An isoleucine stands out from a helix of large ribosomal subunit protein uL22, our target. It belongs to a small nonpolar patch, with lysines nearby and a glutamate and an aspartate at one edge. We begin with a helical minibinder of 66 residues and edit it, each time working from the best design so far, the parent sequence. All structures and binding changes here come from computational prediction, with nothing measured at the bench.

Target: MLVNRRYTAKGKNLPSSPKKVRPIADNIRGESYIKAIAVLCSMPNKGAKLLEKVVKSAASNAMYHNKNLSEDMIFVKTVMVDDGRRRKKIWPRARGRADRLVNRNCHIFVEVDEKKDIKG

Starting binder: MSYEEAFREARRFIRRYPGTEDARMLEGYLKAARRFRENVKSPRSRRRALRELVEALEEYRRRQRQ

Computed backbone of the complex, before any changes:
Amino acid sequence: MLVNRRYTAKGKNLPSSPKKVRPIADNIRGESYIKAIAVLCSMPNKGAKLLEKVVKSAASNAMYHNKNLSEDMIFVKTVMVDDGRRRKKIWPRARGRADRLVNRNCHIFVEVDEKKDIKG
Amino acid sequence: MSYEEAFREARRFIRRYPGTEDARMLEGYLKAARRFRENVKSPRSRRRALRELVEALEEYRRRQRQ
């Protein structure tokens, strides 16, 4: 069922781990868009900045498709953080196993929706 | 409370309690409110962002007094 994809945005293979991003996503799930942005702006880490960009994209898409929407009418309905593509690369010339670099990427999916609360 | 008053009060709190988590969080609300004032057309959306800042300021003041 593919309804309301207009109010969504996705970031694929973003350079932050799901383990780092999921707690951040939990802080904003269900919150108003404006509060979500404030919370994300308060966090000094890359995962929060990446999530903020995806949230803004979802809100922008919603307002583009529904010109009657404004930021105060939007809330964050869904935030999903999935494992991204993992490339476990050991440098071809690398020595020893203590220096394992694991690329931890994530997929971030955000859906926003219109709030039904009147008067803001 | 106006934008200018709220911004002034938030900056005063941040200066008074440097390095605290409350000050860092409030700085985020301040940045968001400023960004919405500058970039958002809807007066209602701008007022909501201001309200979120004011509510955070009041909560953090209460926490620091206790």

That isoleucine is the target's I34. In the starting complex, the binder's second helix lies across the patch formed by target Y33, I34, I37 and A38, while its third helix begins beside target E71 and D72.

The first variant is R44→P, at the start of the binder's third helix, where the arginine rests against target D72 and forms a salt bridge with it. Predicted affinity rises, and this becomes the parent sequence. The proline makes no lasting contact, but binder R48 takes over the salt bridge, and binder E52 reaches target S32 and I34. Proline often suits a helix's first turn, so the benefit may be indirect.

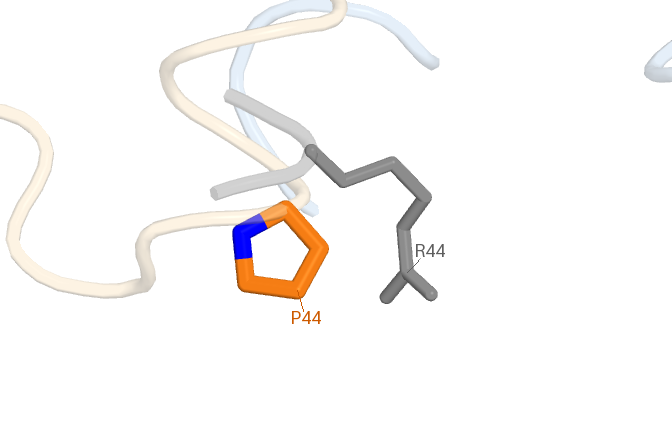
R44→P, with the old binder laid onto the new pose, shows the old side chain in gray and the new in orange; target residues, blue in close-ups, are too distant to appear. Dashes in these pictures mark polar contacts in a single prediction; the discussion ignores those that don't recur across predictions.

Next, R24→H and R35→M change the second helix. Binder R24 touches target P44, while R35 pairs with target E52 but lies near the like charge of target K56. The variant underperforms in silico and is dropped. M35 lies against K56, H24 only grazes target S42, and the salt bridge from binder R48 disappears. Lost charge pairs may outweigh the hydrogen bonds that binder S45 gains, though neither edit can be singled out.

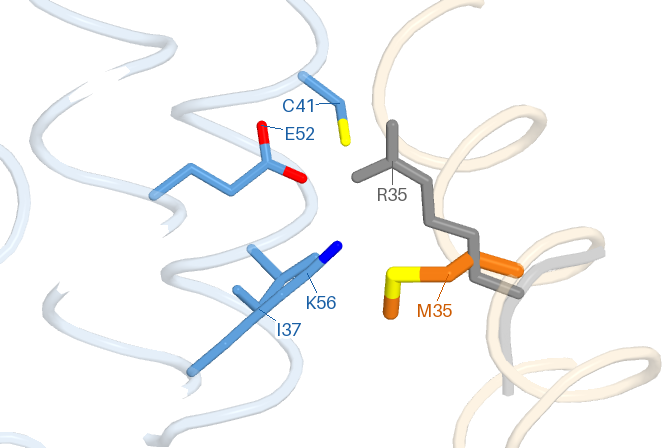
R35→M is shown with target I37, C41, E52 and K56.

L53→M replaces a third-helix leucine that sits against target I34. Predicted affinity falls sharply, so the leucine stays. The variant has no reliable placement on the target; perhaps flexible methionine fills this space less well than branched leucine.

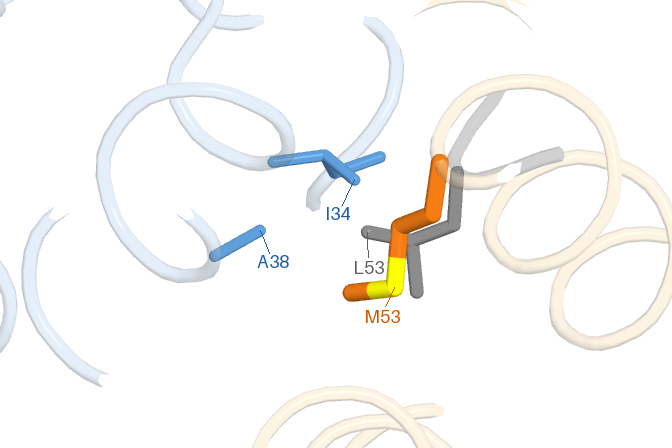
L53→M is laid onto the parent's pose beside target I34 and A38.

A32→I and F36→M alter the second helix, where A32 meets target I37 and A38, and F36 lies among Y33, I34, I37 and E71. The pair is far inferior by the score and is discarded. No convincing complex emerges. Isoleucine could crowd a close approach, methionine could fail to replace the ring's broad surface, or both.

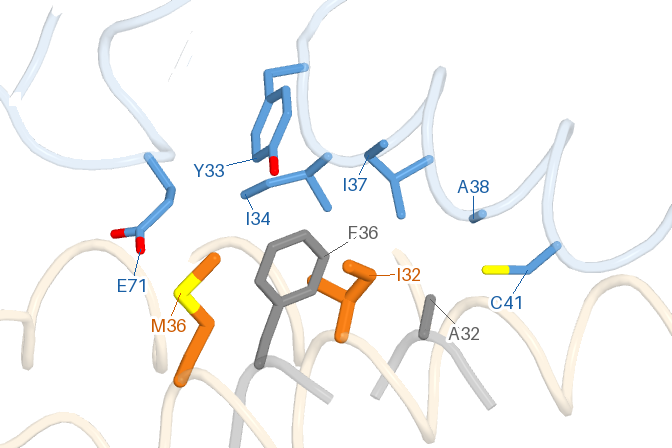
A32→I and F36→M appear with target Y33, I34, I37, A38, C41 and E71.

S45→K lengthens a serine early in the third helix that, in this parent, only brushes target S70 and D72. The variant underperforms badly in silico, and serine is retained. Its docking is uncertain. Although lysine complements the nearby acids in charge, there is probably too little room for it.

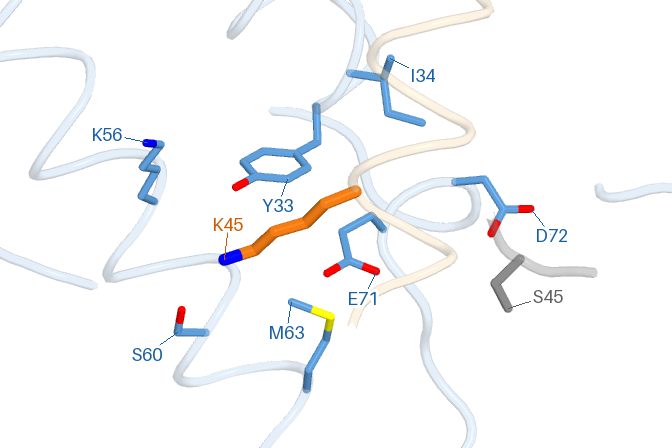
S45→K is laid onto the parent's pose among target residues including Y33, I34, E71 and D72.

Farther along that helix, A56→Q changes an alanine in contact with target K35. Predicted affinity falls steeply, and the parent sequence stands. With no dependable pose to inspect, we can only infer that a methyl group fits where a longer polar chain does not.

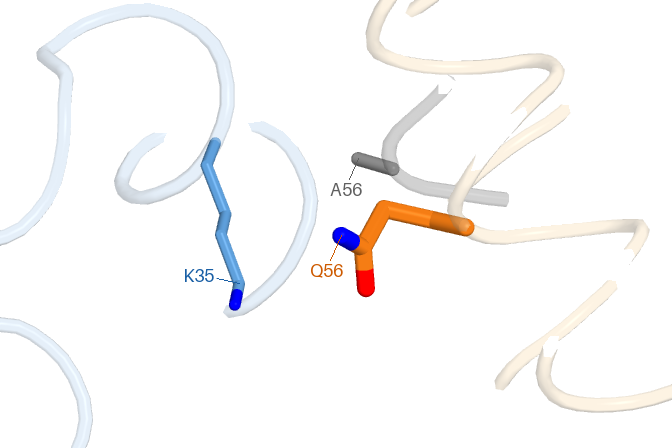
A56→Q is shown next to target K35.

E52→R reverses the charge of a third-helix glutamate that hydrogen-bonds to target S32, touches I34 and forms a salt bridge with K115. The result is far inferior by the score and is set aside. The binder finds no settled position, plausibly because a long cation is unwelcome near target K35 and K115.

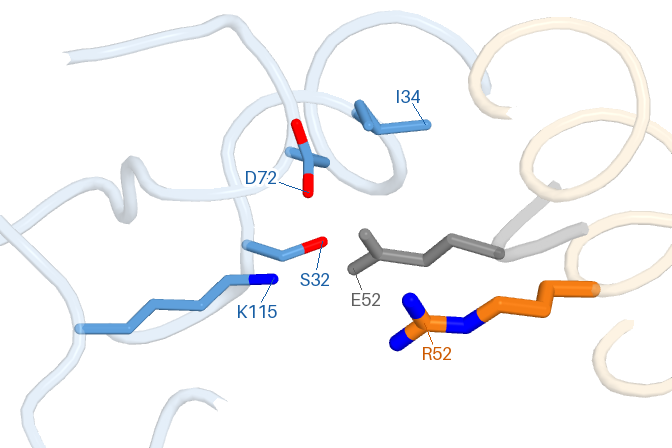
E52→R is laid onto the parent's pose with target S32, I34, D72 and K115.

R48→Q and E52→D shorten that same glutamate and replace the binder arginine paired with target D72. Predicted affinity rises greatly, and both edits enter the parent sequence. Q48 settles against target I34, D52 only skims I34 and K35, and binder S45 gains hydrogen bonds to the backbone of target E71 and D72 and to the D72 side chain. Shorter side chains may let the helix seat its serine better, repaying the lost salt bridges. The credit belongs to the pair.

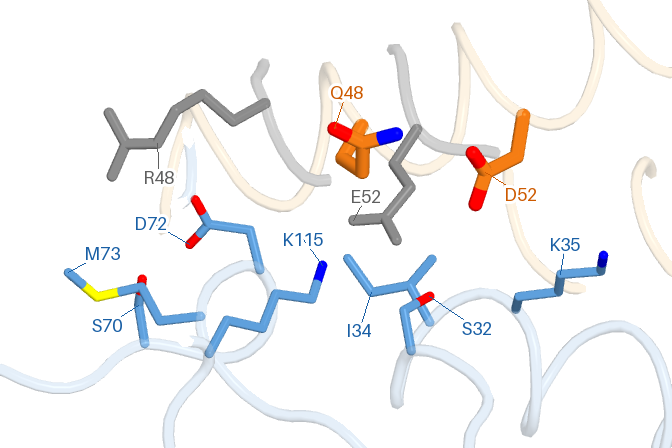
R48→Q and E52→D appear with target residues including S32, I34, K35, D72 and K115.

R24→Q swaps a second-helix arginine that now makes only glancing contact with target S42. Predicted affinity is essentially unchanged, so arginine remains. Glutamine hydrogen-bonds to the backbone of that serine, but a bond at the rim probably gains little over one to water.

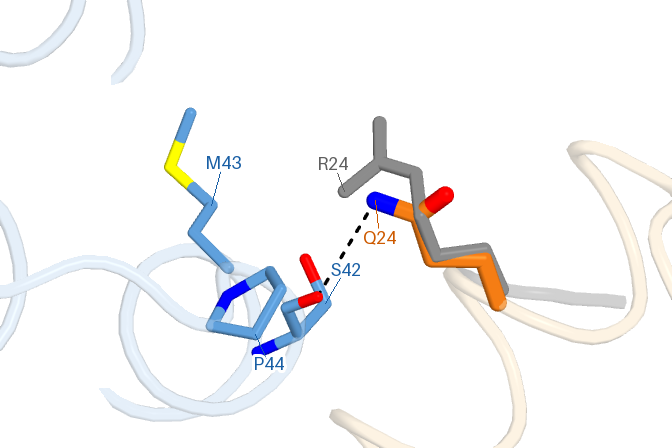
R24→Q is shown with target S42, M43 and P44.

S45→V and D52→M make two binder positions nonpolar: the serine bonded to target E71 and D72, and the aspartate skimming I34 and K35. The variant is far inferior by the score and is not kept. It yields no trustworthy pose. Valine lacks the serine's hydroxyl, a likely cost, although methionine may contribute.

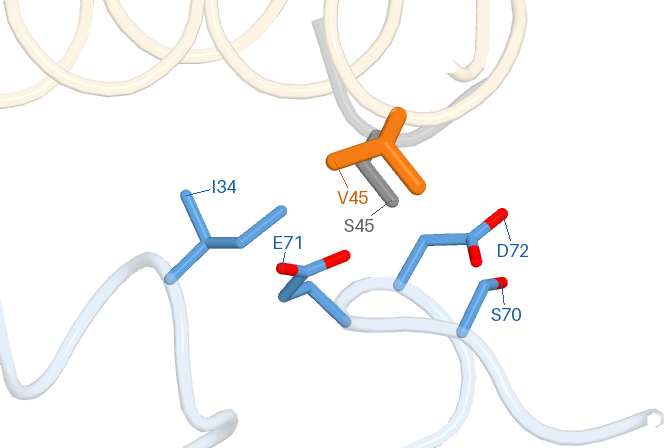
S45→V is shown with target I34, S70, E71 and D72.

P44→R restores the binder's original arginine in place of a proline that scarcely reaches target D72. It outperforms the parent sequence in silico and is carried forward. R44 again lies against D72 and forms a salt bridge. Why should opposite edits both help? Earlier, binder R48 could take over that pairing; with glutamine at 48, an arginine at 44 presumably has more to offer.

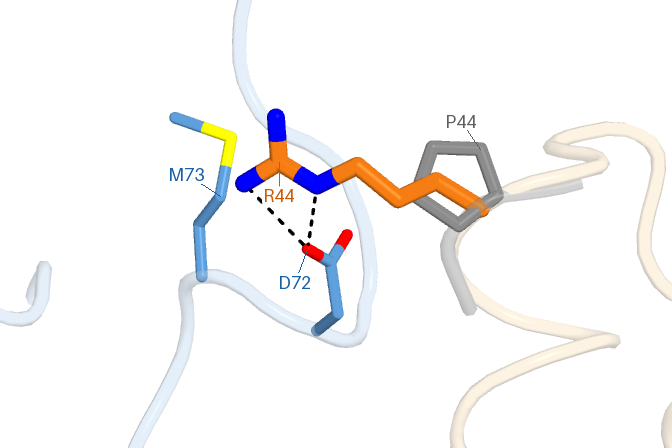
P44→R appears beside target D72 and M73.

R24→L and A49→L introduce two leucines. Binder R24 currently hydrogen-bonds to target S42, and A49, in the third helix, lightly touches target I34. Predicted affinity falls a long way, and neither edit is kept. The complex cannot be modelled with confidence. Since position 24 tolerates glutamine, crowding at 49 is a reasonable suspicion, but leucine also gives up the polar side chain at 24.

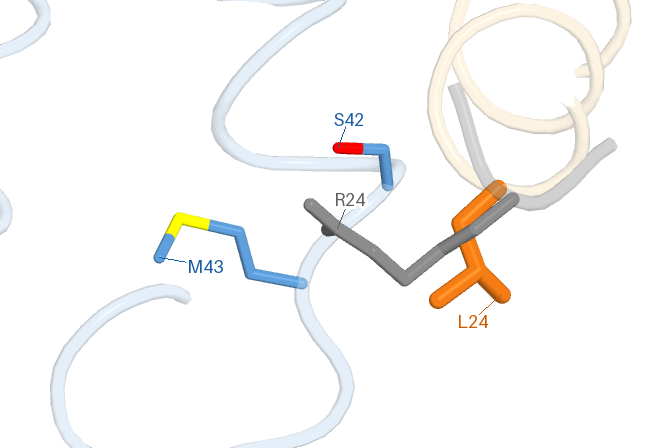
R24→L is shown with target S42 and M43.

S42→T and D52→E each add one carbon. The binder's S42, in the loop before the third helix, grazes target S70, E71 and D72, while D52 grazes I34 and K35. The variant underperforms heavily in silico and is dropped. T42 still brushes S70 and D72, and binder E52 rests on K35. Binder K31 loses target C41, while F36 gains I37 and Q48 bonds to S32. These modest shifts do not explain so large a loss.

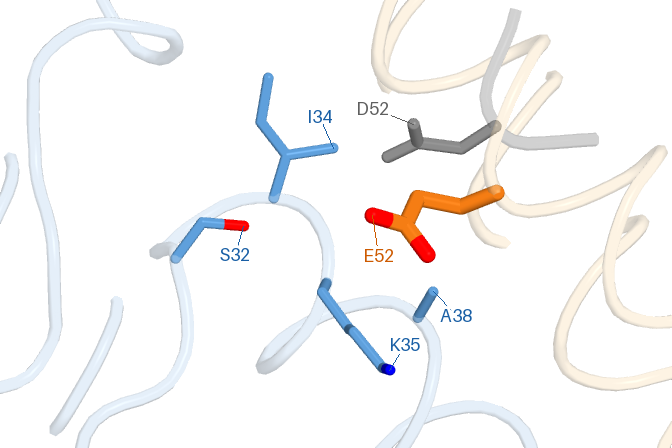
D52→E is shown with target S32, I34, K35 and A38.

R35→Y and N39→K return to the second helix. Binder R35 still pairs with target E52 close to K56, and N39 has no stable partner on the target. The variant is superior by the score and becomes the parent sequence. Y35 lies against K56, K39 makes no persistent contact, and binder A32 and F36 both gain target I37, though M25 loses target S42. The ring may replace repulsion with useful packing. However, methionine also removed the charge at 35 in a pair that lost ground, and K39 may have its own effect.

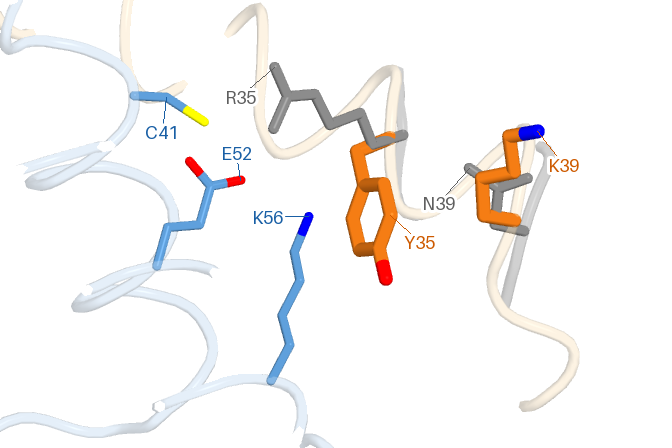
R35→Y and N39→K appear with target C41, E52 and K56.

Y29→Q and F36→Y edit two binder rings, the first resting on target A38 and the second among Y33, I34, I37 and E71. Predicted affinity falls sharply, leaving the parent sequence in place. No clear binding arrangement is found. Burying a new hydroxyl at 36 could be costly, as could uncovering A38.

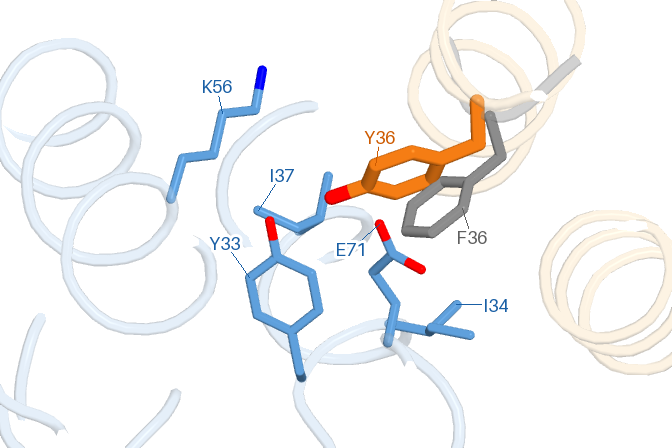
F36→Y is laid onto the parent's pose with target Y33, I34, I37, K56 and E71.

F36→W and S45→H enlarge that same phenylalanine and the binder serine hydrogen-bonded to target E71 and D72. This variant is far inferior by the score and is rejected. It cannot be placed reliably, and either larger ring might keep the two surfaces apart.

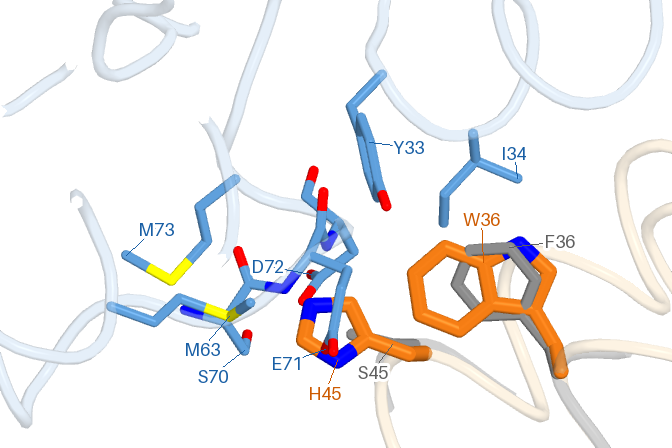
F36→W and S45→H are laid onto the parent's pose near target residues including Y33, I34, E71 and D72.

D52→E, now alone, extends a binder aspartate that just reaches target I34. Predicted affinity holds about level, and aspartate stays. The glutamate makes fuller contact with I34, while binder F36 loses I37. This points to S42→T, or its combination with glutamate, as the source of the earlier loss, although the parent sequence has changed since then.

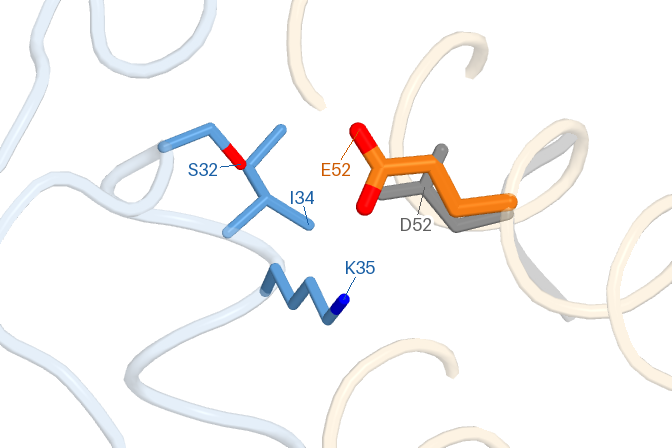
D52→E is shown with target S32, I34 and K35.

The best design overall carries R35→Y, N39→K, R48→Q and E52→D. It is far superior to the start by the score, and its interface is predicted with confidence.

Final binder: MSYEEAFREARRFIRRYPGTEDARMLEGYLKAARYFREKVKSPRSRRQALRDLVEALEEYRRRQRQ

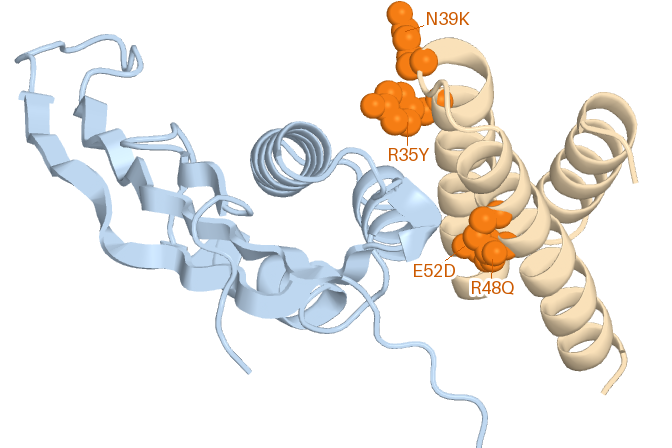
The final complex has the target in pale blue and the binder in pale orange, with side chains that differ from the start as orange spheres.

What does this target want from a binder? The predictions favor close nonpolar cover for its patch around I34, I37 and A38: phenylalanine at binder position 36 and alanine at 32, flanked by M25, Y29 and Q48, with Y35 against target K56. At the acidic edge they favor a small hydrogen-bonding serine at 45, facing target E71 and D72, and an arginine at 44 once position 48 is neutral. Binder position 52 accepts either acid in the final setting, and 24 accepts arginine or glutamine.

The predictions disfavor lysine at binder position 45, arginine at 52, methionine at 53 and glutamine at 56. Paired edits also caution, less directly, against replacing F36 or enlarging binder positions 32, 42 and 49. Where the helices approach the target closely, the favored choice is to keep small side chains small.